# A nanobody against a LysR family regulator

The target is a LysR family transcriptional regulator from Gammaproteobacteria, possibly a single domain of the protein. The site is mostly helical and mixes hydrophobic, polar and charged side chains.

Target sequence: MKLNELLAFVTVVETGNITLAAERLNRVQSSISHRIRSLESSLDATLLDRKNDGCIPTEQGKILYEYALKMLNLADDCKHNITFQKDAD

Starting nanobody: QVQLQESGGGLVQPGGSLRLSCAASGRTSNALAASWFRQAPGKEREFVATASFFSGGAFYADSVQGRFTVSRDNAKNTVYLQMNSLKPEDTAVYYCAITVLGGSVTLRFYWGQGTQVTVSS

The predicted pose of the binder on its target:
Amino acid sequence: MKLNELLAFVTVVETGNITLAAERLNRVQSSISHRIRSLESSLDATLLDRKNDGCIPTEQGKILYEYALKMLNLADDCKHNITFQKDAD
Amino acid sequence: QVQLQESGGGLVQPGGSLRLSCAASGRTSNALAASWFRQAPGKEREFVATASFFSGGAFYADSVQGRFTVSRDNAKNTVYLQMNSLKPEDTAVYYCAITVLGGSVTLRFYWGQGTQVTVSS
Repeated sequence: MKLNELLAFVTVVETGNITLAAERLNRVQSSISHRIRSLESSLDATLLDRKNDGCIPTEQGKILYEYALKMLNLADDCKHNITFQKDAD
Repeated sequence: QVQLQESGGGLVQPGGSLRLSCAASGRTSNALAASWFRQAPGKEREFVATASFFSGGAFYADSVQGRFTVSRDNAKNTVYLQMNSLKPEDTAVYYCAITVLGGSVTLRFYWGQGTQVTVSS
């Protein structure tokens, strides 16, 4: 499970569309799909319901979405704290 | 640069309702969604709900599903949280956040200062 896979997953859920997520992440759609499949493999779970051309999270996907927001927020906080510590020195 | 201001908190009886507002200024083209979080004393901040800027979809924590509704007014750059059937367990400081792509591998969260909701008889 990697941060870039979590970011891809959250972006797909929040845009509702793999094509839009790819555009927002400056990646091709196949890269986003690969990251989602790698994430699903590492968790042994199906995270997205791909019926109706949709990217609606499954029940497992909803669980991950809440944790992914926390993990990505913590990573952002860590980066900011390191950056401000450098500036303070 | 996104600045957020929550409002609409207060004291309410169990079973009551409140509507929270989150006004945003200083928009970015990379904003993905607005989310509500809450933090009760002595607890970690927890997810409440998300409103997508693109699909119109909304996602809720199990603890609030069916009681809370997110909505947005794009003309006012405002996101709302309608809270119905409030319980003492809903007592917390409520924060709104906007998620923005912050680089090739990060999300940036812009946080409001929070608004207090107290559910007590």

Numbering is sequential along each chain, with no antibody scheme. All structures and effects on binding here are computed predictions, not laboratory measurements.

At the start, the binder's CDR1 and CDR2 meet target E14 and its neighbours, framework residues cover target Y65 and L69, and CDR3 reaches from target L7 to N73. Each variant is made from the running best and compared with it.

## The surface around target E14 and Y65

T50->Q/F54->K/S104->D is predicted to bind far worse. Binder T50 hydrogen-bonds to and packs against target Y65, F54 lies on target T15 and R24, and S104 grazes target L7. The variant has no reliable placement, so its contacts are unknown. Lysine beside an arginine may be unfavourable, but no mutation is isolated.

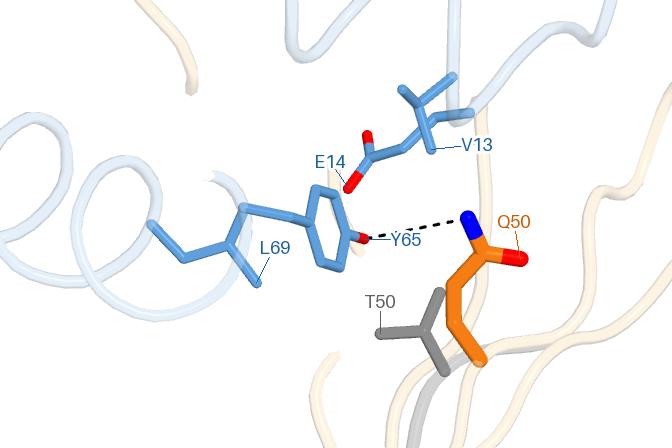
T50->Q near target E14, Y65 and L69, with the old side chain gray, the new one orange and target residues blue. Only one of the repeated predictions is pictured each time, with dashes for its possible hydrogen bonds; the text counts only contacts that most of the models share.

L32->Q/F54->I/R108->S ranks higher and becomes the running best. In CDR1, L32 only packs on target E14, whereas Q32 also reaches T11 and R24 and hydrogen-bonds to E14 and R24. An amide can donate to the acid and accept from the arginine, which may suit this spot. Binder I54 keeps the contact with target T15, and S108 remains marginal. Binder N30 and F109 gain backbone hydrogen bonds to target R24 and D76 respectively, while T99 loses its bond to target E14. The credit cannot be divided among the mutations.

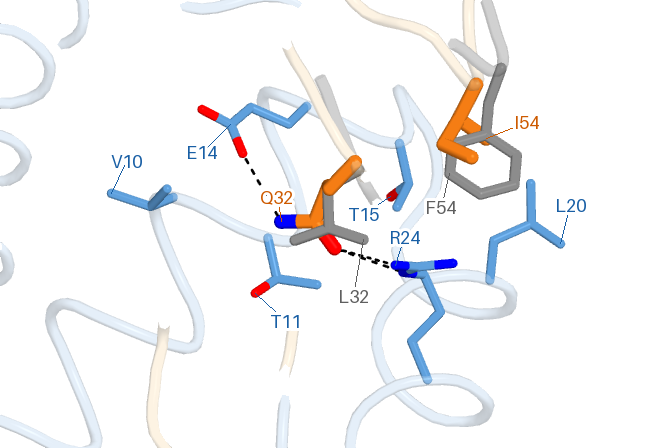
L32->Q and F54->I with target T11, E14, T15 and R24.

## CDR3 and the helix carrying target N73

F59->P/S108->N/F109->M is less likely to bind, by the model. Binder P59 still covers target V13 and P57 and adds Y65, and N108 hardly reaches target D76. Binder F109 packs on target L72, N73 and D76, with a backbone bond to D76, but M109 keeps only N73. Either this thinner contact or proline's constraint on the backbone could contribute.

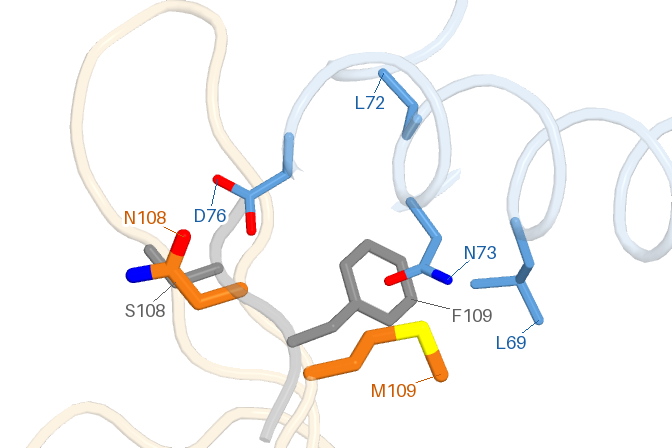
F109->M and S108->N beside target L69, L72, N73 and D76.

With S52->R/L107->Y/F109->Y, the design ranks far lower. Binder S52 hydrogen-bonds to the backbone of target E14, while the longer R52 reaches that of V13 and C55. Binder Y107 trades leucine's packing on target L7 for glancing contacts, and Y109 lies on target L69 and N73. The binder shifts, and N30 and Q32 lose their bonds to the target, perhaps because the larger side chains cannot fit the earlier arrangement.

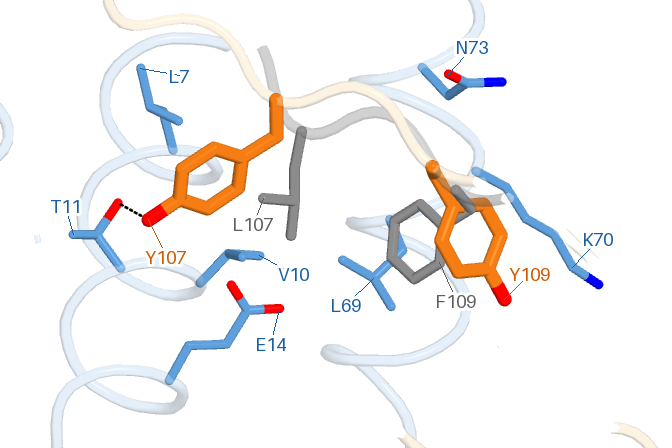
F109->Y and L107->Y near target L7, V10, L69 and N73, with the old binder laid onto the new pose.

T99->E/L101->H/L107->F is much less likely to bind, by the model, and yields no trustworthy complex. Binder T99 sits near target E14, where another acid could be repelled. Binder L101 packs on target R24 and L25, and L107 on target L7, so two aliphatic contacts are altered as well.

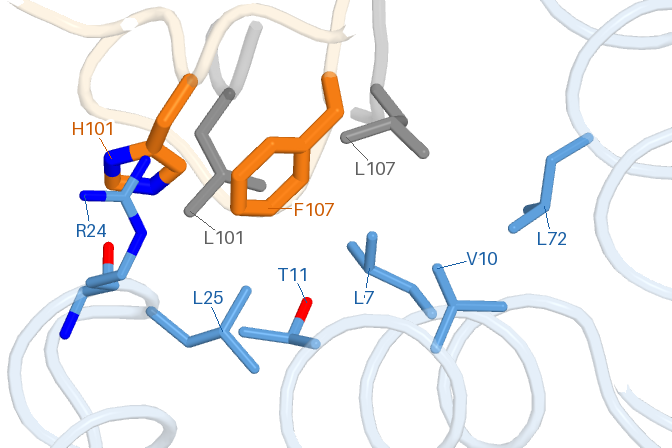
L107->F and L101->H near target L7, R24, L25 and L72, with the variant laid onto the earlier design's pose.

F109->M alone is predicted to bind better and is carried forward. Methionine packs on target L69 and N73, replacing the ring's contacts with L72, N73 and D76. Binder S35 gains a hydrogen bond to target Y65 and Q32 reaches target T15, though W111 leaves target N73. A flexible chain may let the whole binder settle more comfortably. The earlier loss with M109 therefore probably involves P59 or N108.

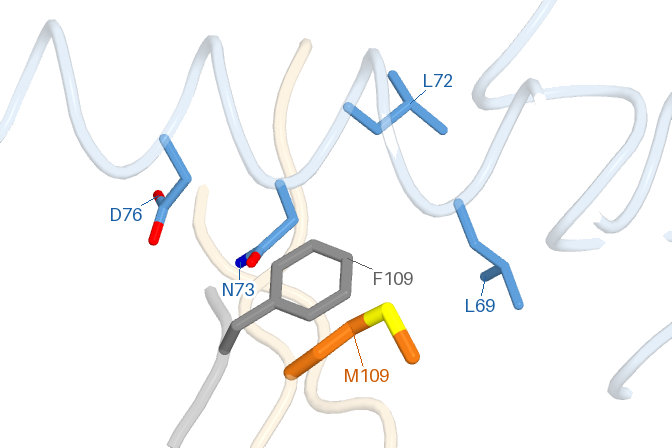
F109->M with target L69, L72, N73 and D76.

## Contacts around target T15 and R24

Q32->L/V105->I/S108->R ranks about the same, leaving the running best unchanged. Binder L32 packs on target T11 and E14 but lacks glutamine's hydrogen bonds. Binder I105 adds target L3 to its contact with N4, and R108 replaces a hydrogen bond to target D76 with salt bridges to D76 and D77. Gains and losses may cancel, so Q32 does not appear indispensable.

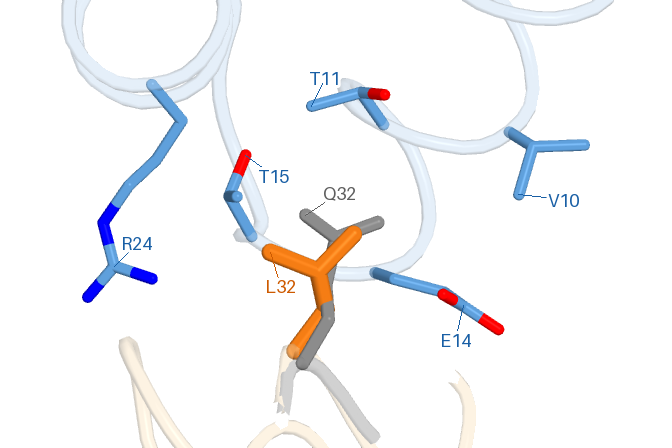
Q32->L beside target T11, E14, T15 and R24.

The model finds I54->D/S55->Q/G103->Y less likely to bind. Binder I54 packs on target T15, L20 and R24, while D54 keeps L20 and forms a salt bridge with R24. Binder Q55 loses serine's hydrogen bond to the backbone of target T15, and Y103 finds no lasting contact. The salt bridge apparently does not make up for what is lost.

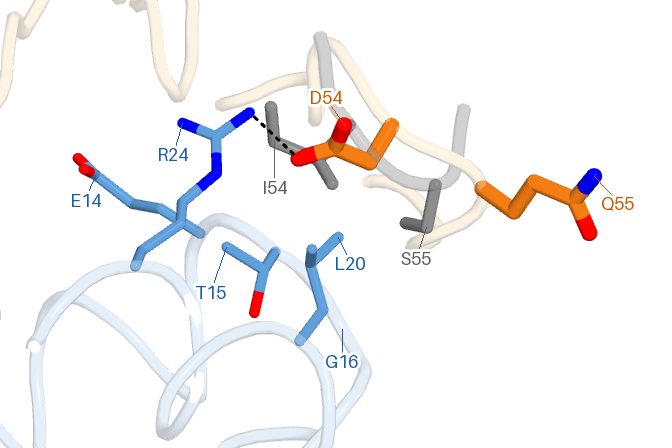
I54->D and S55->Q near target T15, L20 and R24.

## Packing around target L7 and Y65

F59->W/L101->T/S104->T ranks lower. Binder W59 keeps target V13 and Y65 but loses P57. Binder L101 packs on target L7, R24 and L25, whereas the shorter T101 only brushes the surface, and position 104 stays peripheral. Reduced hydrophobic packing is a plausible cause.

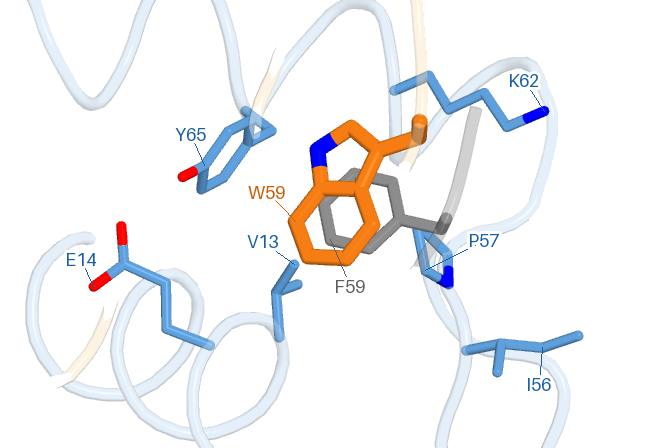
F59->W with target V13, P57 and Y65.

A31->L/A33->L/L107->F is predicted to bind much worse, and the model cannot place it with confidence. Binder A31 skims target R24, A33 packs on target E14, and L107 lies against target L7 and L72. Every mutation adds bulk, so crowding is possible, though its location is unknown.

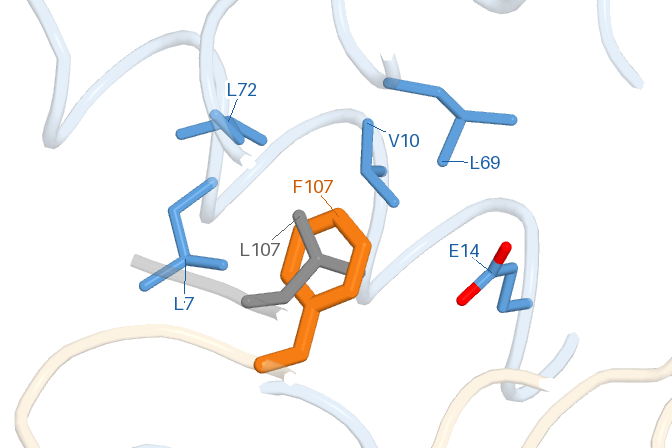
L107->F near target L7, V10 and L72, with the variant laid onto the earlier design's pose.

On its own, T50->L is predicted to bind worse. Leucine still packs on target Y65 and adds E14, but it cannot make threonine's hydrogen bond to Y65. Binder S35 loses its bond to that tyrosine too. The position seems to favour a small hydroxyl side chain, which also fits the earlier result with glutamine.

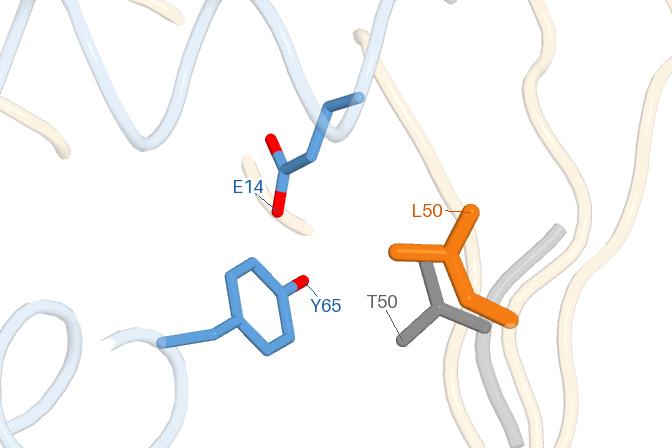
T50->L with target E14 and Y65.

## The CDR2 turn and the CDR3 loop

G56->P/G57->S/S104->G is more likely to bind, by the model, and becomes the running best. Binder position 56 has no steady contact before or after. S57 now grazes target V13 and G16, and G104 grazes target K79 as well as L7. Binder F37 and L101 lose packing on target E66 and L7 respectively. The contacts do not explain the gain, which may come from loop shape.

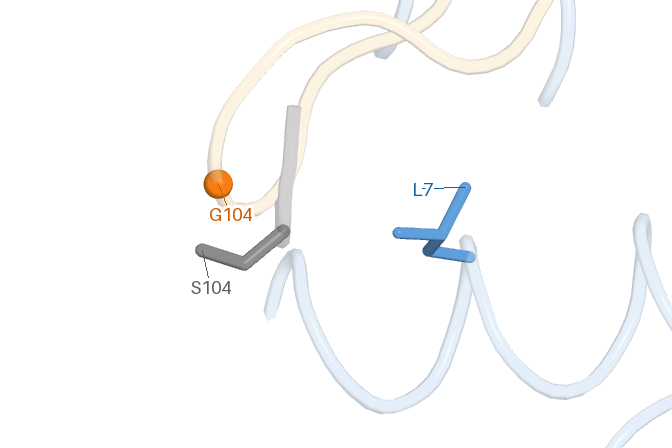
S104->G near target L7.

The reversal M109->F ranks far lower. Both side chains pack on target L69 and N73, but the backbone bond to N73 disappears with phenylalanine. Binder V105 also leaves target N4, and T106 loses its packing on target A75 and its bond to D76. The rigid ring probably displaces the neighbouring stretch of CDR3.

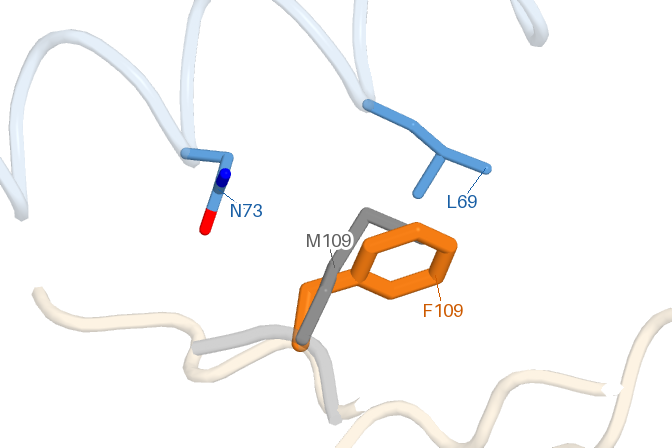
M109->F with target L69 and N73.

G102->S/T106->S/M109->F is predicted to bind worse. Binder position 102 goes from a faint contact to none, and S106 lacks threonine's packing on target A75 and D76 and its bond to D76. Binder F109 again lacks the backbone bond to target N73, while V105 leaves target L3 and N4. The contacts do not show why the drop is milder than with M109->F alone.

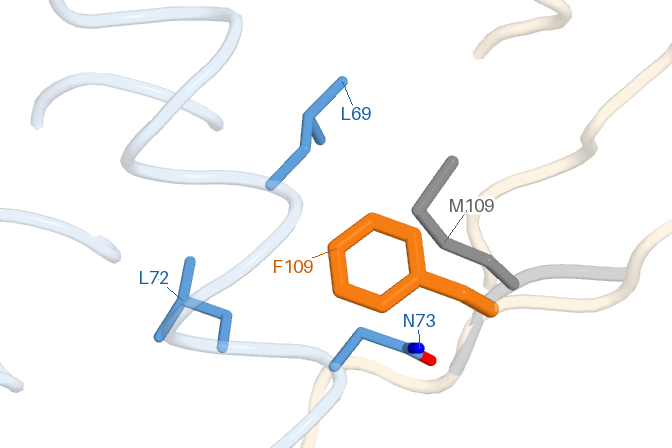
M109->F beside target L69, L72 and N73.

By the model, S55->G/T106->S/M109->F is far less likely to bind. Binder G55 loses the bond to the backbone of target T15, and S106 only skims target L7 and K79. The binder shifts, with F109 now on target L72, N73 and D76, and Q32 trades its packing for a hydrogen bond to target T11. Weakening both CDR2 and CDR3 may let it slide.

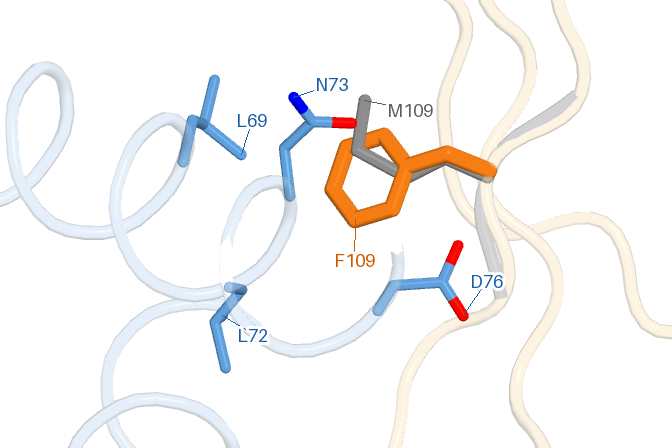
M109->F near target L69, L72, N73 and D76, with the old binder laid onto the new pose.

S55->G by itself ranks far lower, with no dependable binding pose. Glycine removes the hydroxyl that bonds to the backbone of target T15 and makes the turn more flexible. Glutamine also loses this bond, so serine's short reach seems well matched to the spot.

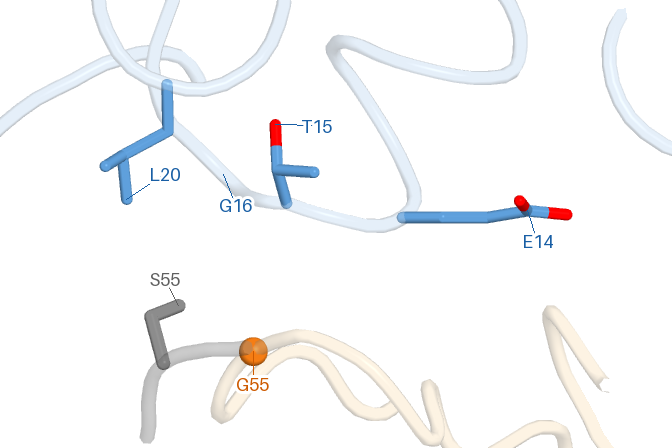
S55->G near target E14, T15, G16 and L20.

G104->R is predicted to bind about equally well and is not kept. Arginine, like glycine, only brushes target L7. Binder L107 regains packing on that leucine, while V105 and T106 lose some of theirs. Position 104 seems to have room for a long side chain but little use for it.

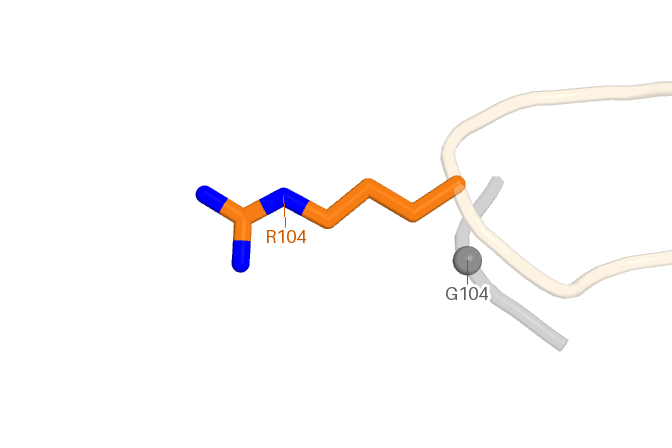
G104->R, with no target residue close enough to be drawn.

## What the target favours

The best design carries L32->Q/F54->I/G56->P/G57->S/S104->G/R108->S/F109->M. It ranks far higher than the start, and its predicted interface is confident.

Best design: QVQLQESGGGLVQPGGSLRLSCAASGRTSNAQAASWFRQAPGKEREFVATASFISPSAFYADSVQGRFTVSRDNAKNTVYLQMNSLKPEDTAVYYCAITVLGGGVTLSMYWGQGTQVTVSS

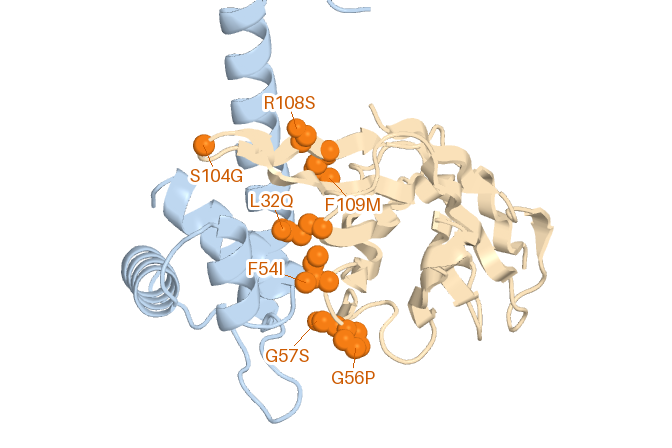
The final complex, with the target pale blue, the binder pale orange and side chains that differ from the start as orange spheres.

The clearest predicted preferences come from single mutations. Binder position 55 favours serine, bonded to the backbone of target T15. Position 50 favours threonine, bonded to target Y65. Position 109 favours flexible methionine over phenylalanine against target L69 and N73.

Other positions are supported only by contacts and combined mutations. Binder Q32, S52 and T99 offer hydrogen bonds around target E14. Binder I54 and L101 provide aliphatic packing near target R24, and F47 and F59 provide aromatic cover for target Y65. In CDR3, V105 meets target L3 and N4, L107 meets target L72, and the hydroxyls of T106 and S108 bond to target D76.

The predictions favour keeping these short polar side chains and aliphatic contacts. They disfavour removing the hydroxyl at binder position 50 or 55 and restoring the ring at 109. More tentatively, they disfavour an aromatic at 107, a polar residue at 101 and extra bulk close to target E14.